User: The target is a DUF6455 domain-containing protein from Rhodobacterales.

Target sequence: MLNQTVVRKHAALVDRMSDRLGVDLEESAFRGEISPELIPDLVLRCTNCANPEACTRLLDSMEQLEAAPSYCVNRDTLANLR

Starting antibody Fv, with heavy (H:) and light (L:) chains each numbered sequentially: VH: QVQLQESGPGLVAPSQSLSITCTVSGFSKRYRQYNWVRQPPGKGLEWLGMIQKDGQTAYNSALKSRLSISKDNSKSQVFLKMNSLHTDDTARYYCARGMLMVARYWGQGTTLTVSS VL: DIVLTQSPASLSASVGETVTITCRASGNVTRLTAWYQQKQGKSPQLLVYYARIEGDGVPSRFSGSGSGTQYSLKINSLQPEDFGSYYCQHPESPHRTFGGGTKLEIK

This is the structural model for those sequences.
């Protein structure tokens, strides 16, 4: 069972990464482009990231991103929703 | 620190229109989904509608014909309009900011009384 | 639209008791269930999201559970500040309905 503190941290990272990429996950679910169940799955995938500190530093420094960093486990999924 | 503040007319006569403004502060430059929720005295929460980052809206189906939600990103404001007011539209009206399918940040709400 | 049925509608309990509030959906829903607490005269506050994840600053005595059509909020060892109303919500598109609420009162 995952630690709740880790899940909360990575929920924030997914939220911030999607924002920087211009992806609105709630809007995509509303339009039927994704299942609403994908959203918590992205958070759970993010908890397996080997580079959360680098991700945090990137998100702290950038208002917009052209692409998620290569280490992001959600990179391809988020790219397809842009 | 994130703050949402609703402001509205307080008292309005039946059949008239309501306009409530939600002013948002303490967020980054990017805006997210915003929701409007109301609560009649002594009753539960009723979702009214939402506006997405790109301006798309969705409304409570029972109220849809009377509701309009819009925003002005340059002023960090979200607006709720409701036409043809009834006395049972008397309620406290909240705006809330979404995060990953949940309403994380809530305003204090503003009370609307619909009475002659 | 999915209809959410909360039970009980009201509940009286003493400080130190453990209570459970339930939320049943009329059809299949996702694990996106959220629980909100509303103290009298205050705005709602997020307690639990994704059925079981406690929000920031929420005491560990609150726990969410459930799957499918049945979800629960458990409050262990009630404190005086826990009295108020509790609402479940399933934020499925296009409508984000709330349950009818549970009013938790001091006995």
């Amino acid at each position: 069972m995952l630690n709740q503190t880790v899940v909360r941290k990575h929920a924030a990272l997914v939220d911030r990464m999607s924002d920087r990429l211009g992806v609105d996950l709630e809007e995509s679910a509303f339009r039927g482009e994704i299942s609403p169940e994908l959203i918590p799955d992205l958070v759970l995938r993010c908890t397996n990231c080997a580079n959360p500190e680098a991700c945090t530093r990137l998100l702290d420094s950038m208002e917009q991103l052209e692409a998620a960093p290569s280490y992001c486990v959600n990179r391809d999924t988020l790219a397809n929703l842009r | 620190q994130v703050q949402l503040q609703e402001s509205g007319p307080g008292l309005v006569a039946p059949s008239q229109s309501l306009s409530i403004t939600c002013t948002v502060s303490g967020f980054s430059k990017r805006y997210r989904q915003y929701n409007w929720v109301r609560q009649p005295p002594g009753k539960g929460l009723e979702w009214l509608g939402m506006i997405q980052k790109d301006g798309q809206t969705a409304y409570n189906s029972a109220l849809k014909s009377r509701l309009s939600i819009s925003k002005d990103n340059s002023k960090s404001q979200v607006f709720l309009k409701m036409n043809s007011l009834h006395t049972d539209d008397t309620a406290r009206y909240y705006c809330a900011r979404g995060m990953l399918m949940v309403a994380r940040y809530w305003g204090q709400g503003t009370t609307l009384t619909v009475s002659s | 639209d999915i209809v959410l049925t909360q039970s009980p509608a009201s509940l009286s309990a003493s400080v130190g008791e453990t209570v459970t509030i339930t939320c049943r959906a009329s059809g299949n829903v996702t694990r996106l269930t959220a629980w909100y607490q509303q103290k009298q005269g205050k705005s709602p506050q997020l307690l639990v999201y994704y059925a079981r994840i406690e929000g920031d600053g929420v005491p560990s005595r609150f726990s969410g559970s459930g799957s499918g059509t049945q979800y629960s909020l458990k409050i262990n060892s009630l404190q005086p500040e826990d009295f108020g109303s509790y609402y479940c919500q399933h934020p499925e598109s296009p409508h984000r309905t709330f349950g009818g609420g549970t009013k938790l009162e001091i006995k």

Model: All structures and binding effects described here come from prediction rather than measurement.

User: What does H:M101L in CDR-H3 do?

Model: Predicted binding is about the same, so the starting design remains the reference. Like methionine, leucine lies against target E26 and I39 and hydrogen-bonds to E26 through its backbone. It also reaches P36, but the two hydrophobic side chains seem to fill this space equally well.

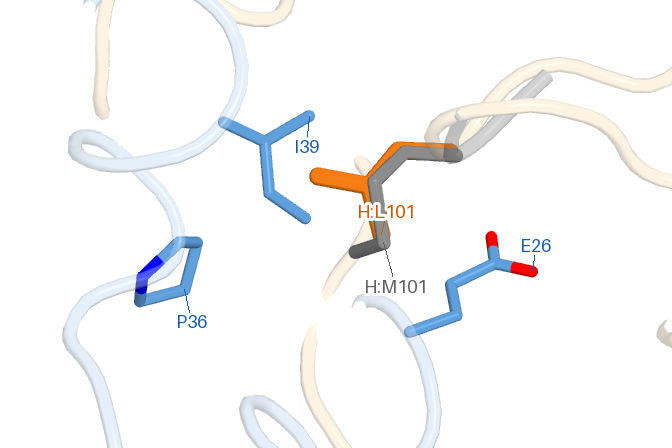
H:M101L beside target E26, P36 and I39, with the old side chain gray, the new one orange and target residues blue. Only one of the repeated predictions is pictured each time, with dashes for its possible hydrogen bonds; a bond that most other predictions lack is treated as absent in the text.

User: What about H:R30N in CDR-H1?

Model: Binding is expected to hold level, and the reference stays. Arginine forms a salt bridge with target D19 and a hydrogen bond to its backbone, while the shorter asparagine makes no steady contact. Elsewhere, H:Q52 meets target F30. The salt bridge appears dispensable.

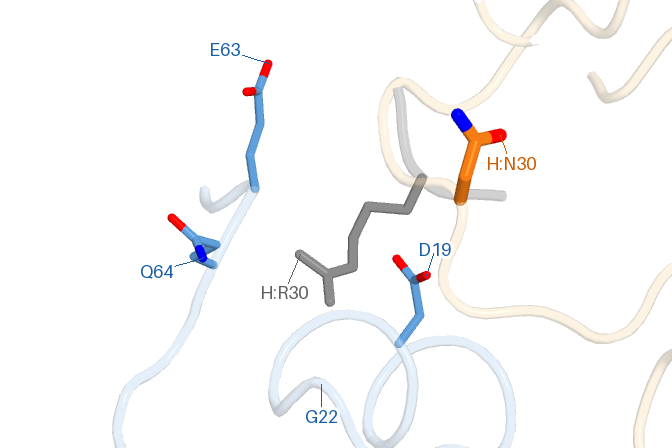
H:R30N with target D19, G22, E63 and Q64.

User: And L:R52S in CDR-L2?

Model: Predicted binding is essentially unchanged, so serine is not adopted. The hydrogen bond to target Q4 comes from the binder's backbone and survives the swap. Elsewhere, H:S28 gains a hydrogen bond to target D19, while L:R31 loses its contacts with target P40 and D41.

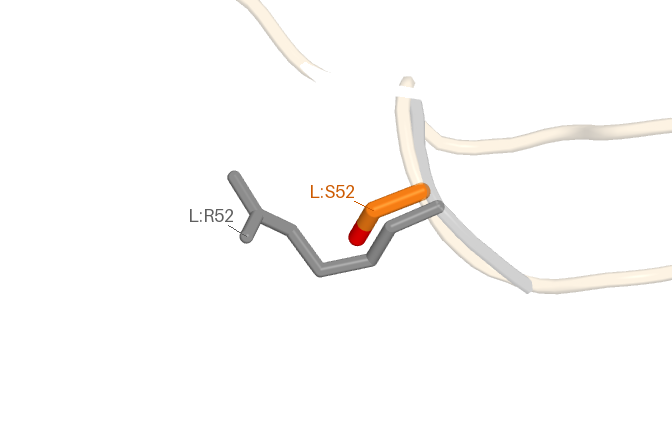
L:R52S, with no target residue close enough to draw.

User: How does H:M99F in CDR-H3 fare?

Model: It is predicted to bind better and becomes the reference. Methionine touches only target D15, whereas phenylalanine also covers A11 and A12 on the same helix. Small alanines leave a shallow hydrophobic surface, which probably suits a broad, flat ring.

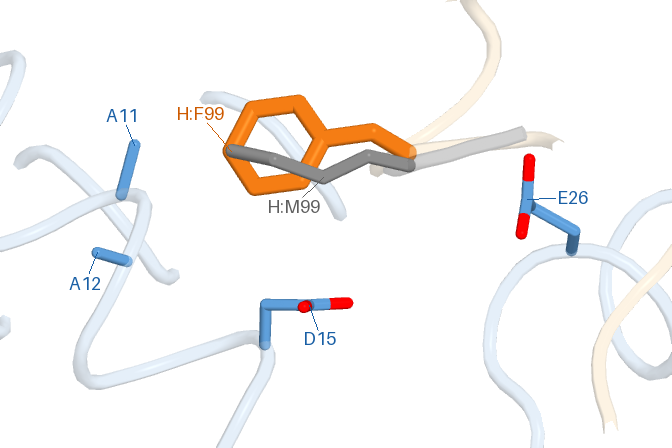
H:M99F with target A11, A12, D15 and E26.

User: What happens with L:E54L in CDR-L2?

Model: Predicted binding is stronger, and the mutation is carried forward. Both residues rest against target Q4 and make backbone hydrogen bonds to Q4 and R8, so the contacts do not explain the gain. Leucine may simply be easier to shield from water than a charged glutamate.

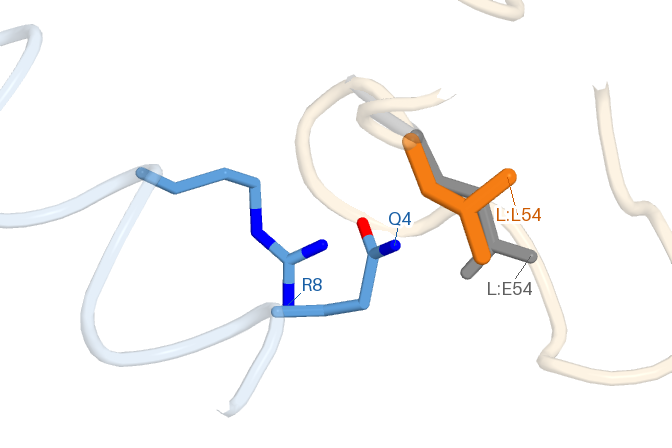
L:E54L with target Q4 and R8.

User: What does H:L100I do in CDR-H3?

Model: This variant is expected to be a weaker binder, so leucine stays. Isoleucine meets the same target residues, A11, D15 and I39. Elsewhere, H:K53 even gains a hydrogen bond to the backbone of target G22, and L:E92 reaches target P36. The contacts leave the loss unexplained, though branching closer to the backbone may fit less comfortably between the target's helices.

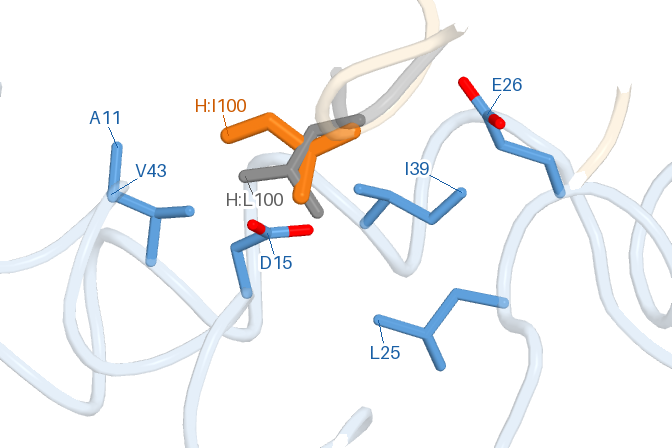
H:L100I among target A11, D15, L25, E26, I39 and V43.

User: And H:R32E in CDR-H1?

Model: It is predicted to bind far worse and is dropped. Arginine forms a salt bridge with target D15, while glutamate has no steady contact. The reversal also brings negative charge toward an acidic patch that includes target D19 and E26, so lost attraction and added repulsion probably both contribute.

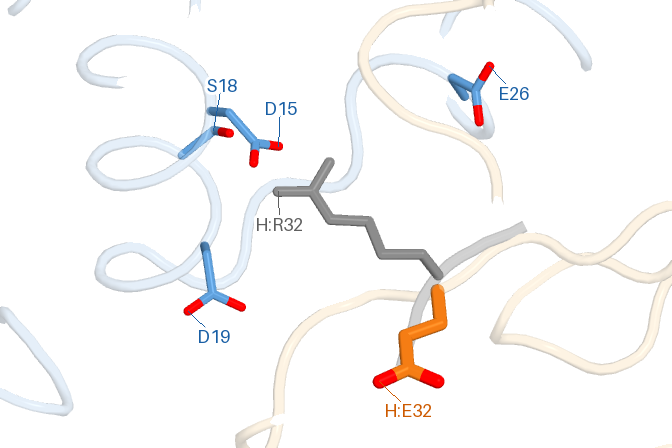
H:R32E with target D15, S18, D19 and E26.

User: What is the effect of L:T30H in CDR-L1?

Model: Predicted binding is weaker, so threonine is kept. Histidine preserves the contact with target E37 and adds a hydrogen bond to it, while the backbone of H:D54 gains one to target E27. These additions do not account for a loss. The larger ring may be awkward to accommodate, and a new hydrogen bond need not pay off when it replaces bonds to water.

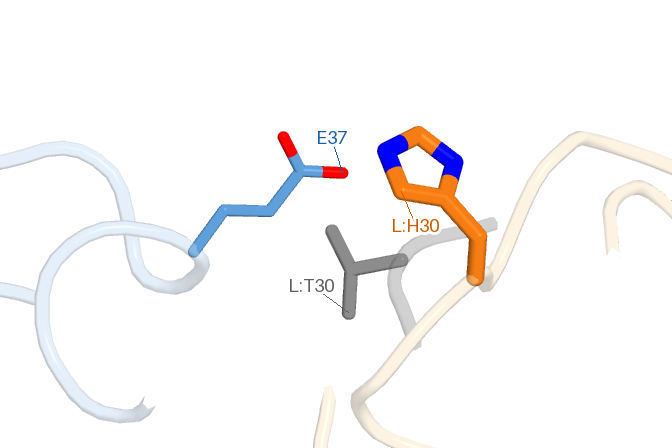
L:T30H with target E37, the old binder overlaid on the new pose.

User: What about H:K53F in CDR-H2?

Model: It is expected to bind about as well, leaving the reference in place. Lysine lies against D24 in a target loop, whereas phenylalanine only grazes D24 and E27. Nearby, H:Y31 picks up target G22. These acidic neighbours seem to offer a ring little, and the lysine's charge is apparently not needed either.

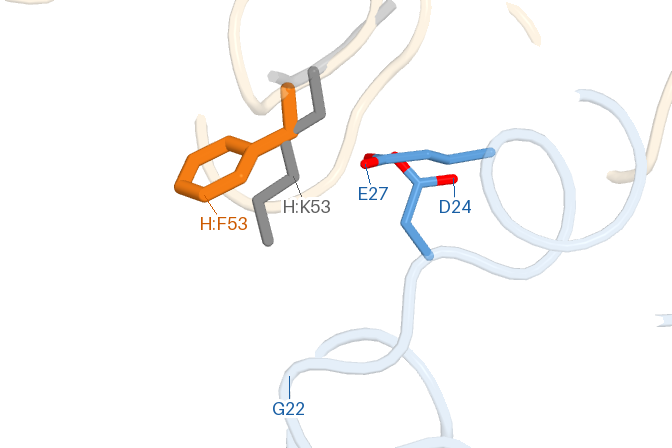
H:K53F with target G22, D24 and E27.

User: How does L:R52V in CDR-L2 compare?

Model: Predicted binding is similar, and the reference stands. Valine keeps the backbone hydrogen bond to target Q4, and L:E92 gains contact with target P36. Since arginine, serine and valine all fare alike, this position probably contributes mainly through its backbone.

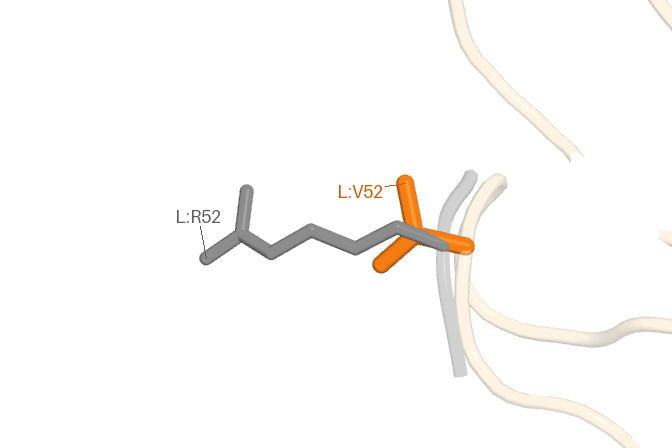
L:R52V, with no target residue near enough to show.

User: What happens with H:Y31R in CDR-H1 and L:I53Y in CDR-L2 together?

Model: The pair is predicted to bind worse, and neither is kept. H:Y31 only brushes target D24, and arginine there finds no steady partner. L:Y53 touches target V7, as isoleucine does. Elsewhere, H:R30 comes close to the like-charged target R16, and L:E92 meets target P36. Repulsion or the tyrosine's bulk could be responsible, but the loss cannot be assigned to either mutation.

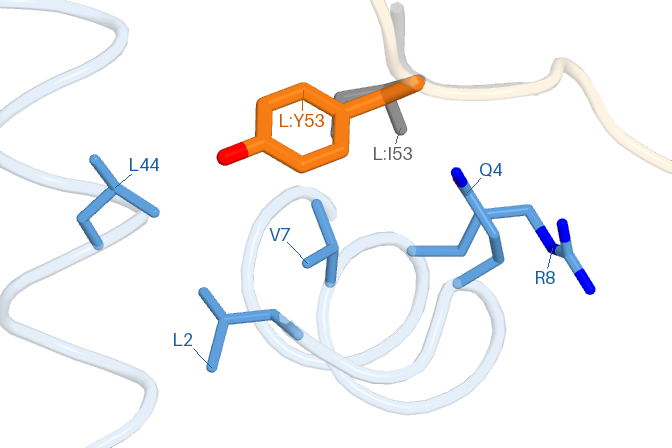
L:I53Y with target L2, Q4, V7, R8 and L44.

User: And L:D56W in CDR-L2?

Model: Predicted binding is comparable, so aspartate remains. Its salt bridge with target R8 gives way to tryptophan lying against that arginine, and the backbone of H:D54 gains a hydrogen bond to target E27. Aromatic rings can interact favorably with arginine, so one useful contact may be replacing another.

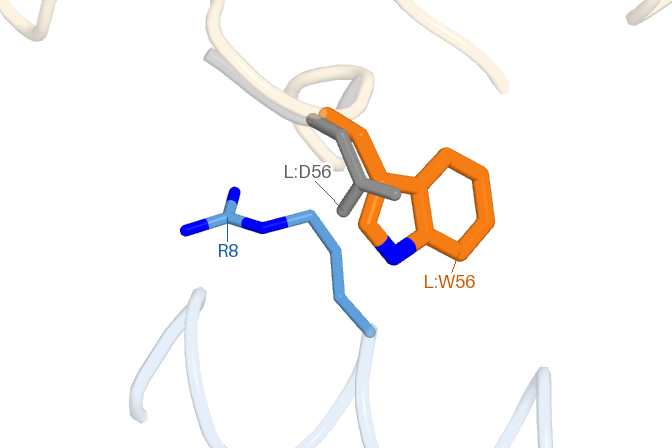
L:D56W with target R8.

User: What does L:P94R in CDR-L3 do?

Model: It is expected to be a stronger binder and becomes the reference. Proline has no steady contact in the preceding reference, while arginine lies against target F30 and hydrogen-bonds to its backbone. Its length and hydrogen-bond donors plausibly let it do both.

The wider interface shifts too. H:R32 gains a salt bridge with target D19, H:D54 a backbone hydrogen bond to E27, and H:M101 a contact with P36. Meanwhile, H:F99 loses target A12, and L:L54 no longer rests its side chain against Q4.

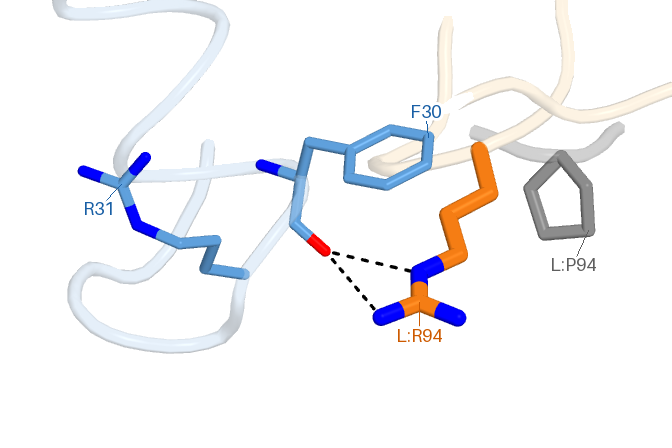
L:P94R with target F30 and R31.

User: What about combining H:Q52L in CDR-H2 with L:P91I in CDR-L3?

Model: Predicted binding is stronger, and both mutations enter the reference. H:Q52 touches target F30, while leucine touches both F30 and E27, placing a hydrophobic group beside the aromatic ring. Neither proline nor isoleucine at L:91 makes steady target contact, though the swap could alter the loop's shape. H:M101 also reaches target A29, and L:L54 settles against Q4 again. Neither mutation is tested alone, so the credit belongs to the pair.

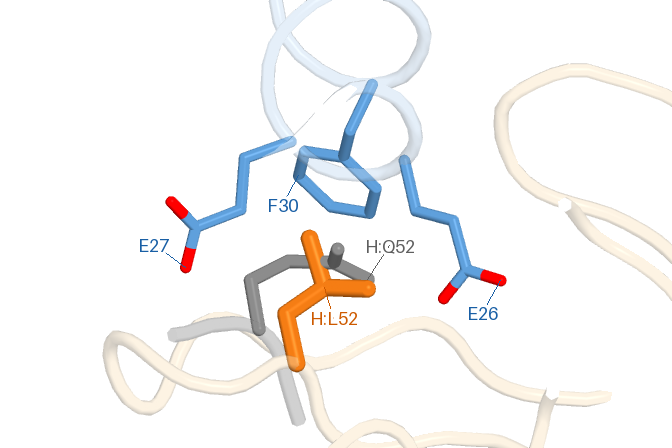
H:Q52L with target E26, E27 and F30.

User: How does H:R30L in CDR-H1 fare?

Model: It is predicted to bind much as the reference does and is not retained. Arginine now only leans against target D19, and leucine loses that contact, while H:K53 gains one with target D24. Together with the asparagine result, this suggests that H:30 is tolerant, unlike nearby H:32 under charge reversal.

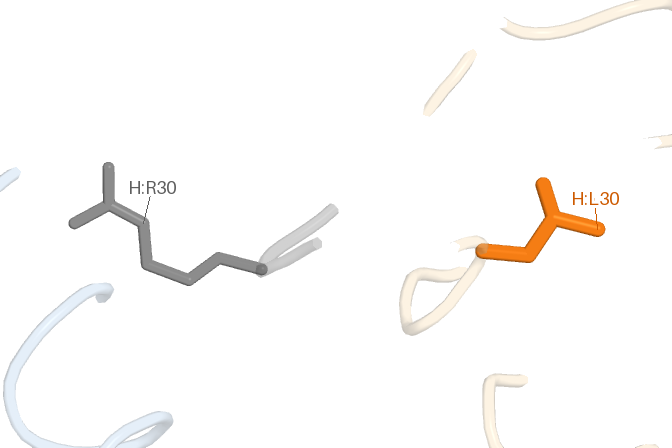
H:R30L with the old binder overlaid on the new pose and no target residue close enough to draw.

User: What does H:M101L do in the current reference?

Model: Predicted binding is again about level, so methionine stays. Leucine keeps the backbone hydrogen bond to target E26 and the contacts with E26 and I39, but trades A29 for P36. The two side chains appear interchangeable in both backgrounds.

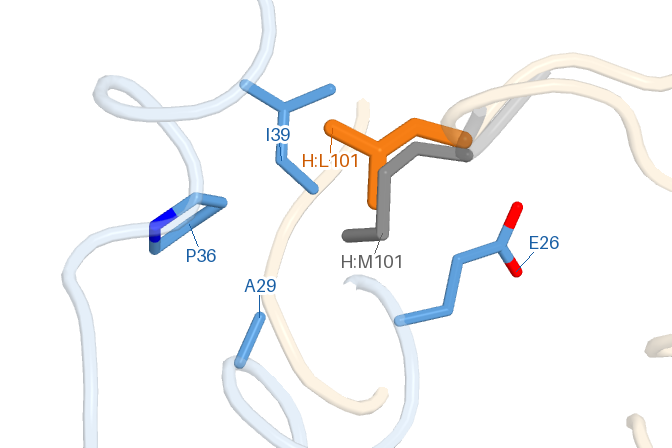
H:M101L with target E26, A29, P36 and I39.

User: And L:R31K in CDR-L1?

Model: Binding is expected to be roughly the same, and the reference is unchanged. L:R31 makes a backbone hydrogen bond to target E37 and a salt bridge with D41, whereas lysine only skims E37. Keeping a positive charge near these acids may be enough, or the lost bonds may be worth little.

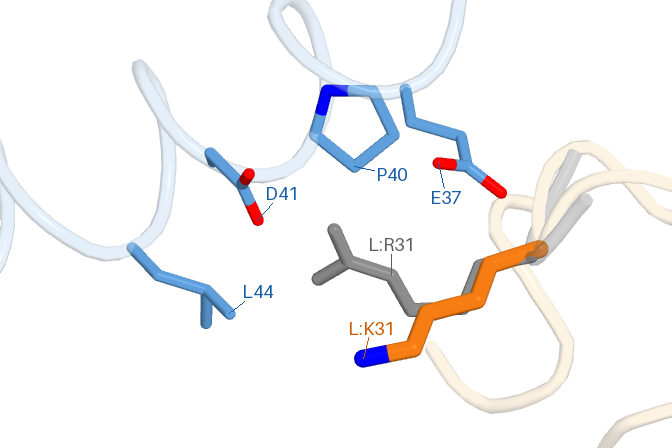
L:R31K with target E37, P40, D41 and L44.

User: What happens with H:K53Y and H:T57V, both in CDR-H2?

Model: The pair is predicted to bind about equally well, so neither is carried forward. Before and after, H:53 has only glancing contact with target D24 and E27, and H:57 with F30. H:Y31 gains contacts with target D19, G22 and D24, without evident benefit. Both mutated positions seem too peripheral to matter much.

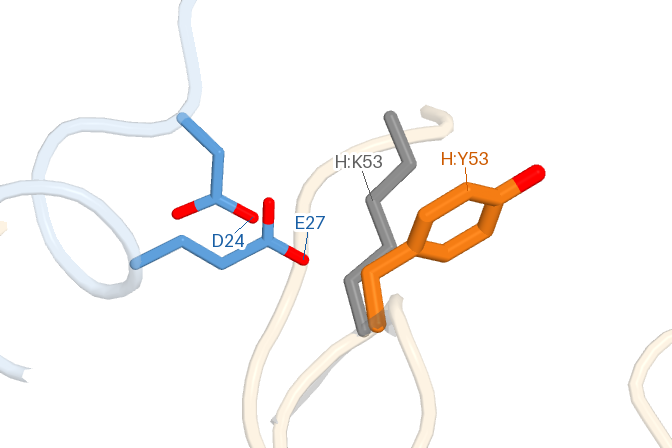
H:K53Y with target D24 and E27.

User: Which design is best overall, and what does this target want from a binder?

Model: The best design carries H:Q52L, H:M99F, L:E54L, L:P91I and L:P94R. It is predicted to bind far better than the start, and its interface is modelled with confidence.

Final sequence: VH: QVQLQESGPGLVAPSQSLSITCTVSGFSKRYRQYNWVRQPPGKGLEWLGMILKDGQTAYNSALKSRLSISKDNSKSQVFLKMNSLHTDDTARYYCARGFLMVARYWGQGTTLTVSS VL: DIVLTQSPASLSASVGETVTITCRASGNVTRLTAWYQQKQGKSPQLLVYYARILGDGVPSRFSGSGSGTQYSLKINSLQPEDFGSYYCQHIESRHRTFGGGTKLEIK

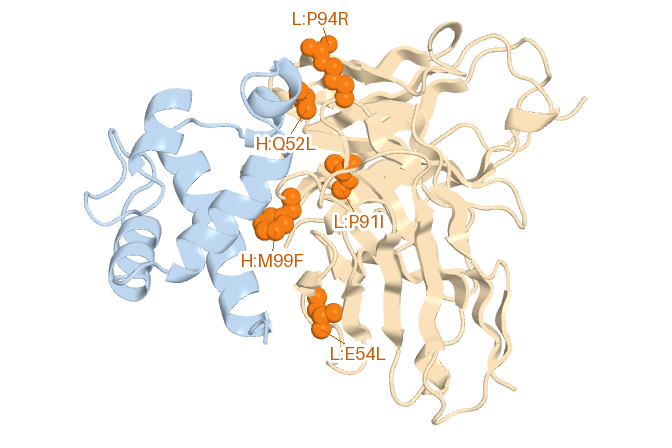
The whole final complex, with the target pale blue, the binder pale orange and side chains that differ from the start as orange spheres.

The predictions favor a hydrophobic CDR-H3 set against the target's helices. That means phenylalanine at H:99 over A11 and D15, leucine at H:100 against A11, D15 and I39, and methionine or leucine at H:101 beside E26 and I39. Around target F30, they favor arginine at L:94, which reaches both the residue's side chain and its backbone, and leucine at H:52, supported only in combination with L:I91.

Near target Q4 and R8, CDR-L2 supplies backbone hydrogen bonds, with leucine preferred to glutamate at L:54. CDR-L1 covers target P36, E37, P40 and D41, with threonine preferred to histidine at L:30 and either arginine or lysine at L:31. Positions H:30, H:53, L:52 and L:56 tolerate the replacements tried.

Above all, the predictions favor avoiding negative charge at H:32, near target D15. Arginine is much preferred there, although it has no steady contact in the final model. They also disfavor isoleucine at H:100 and the pairing of H:Y31R with L:I53Y.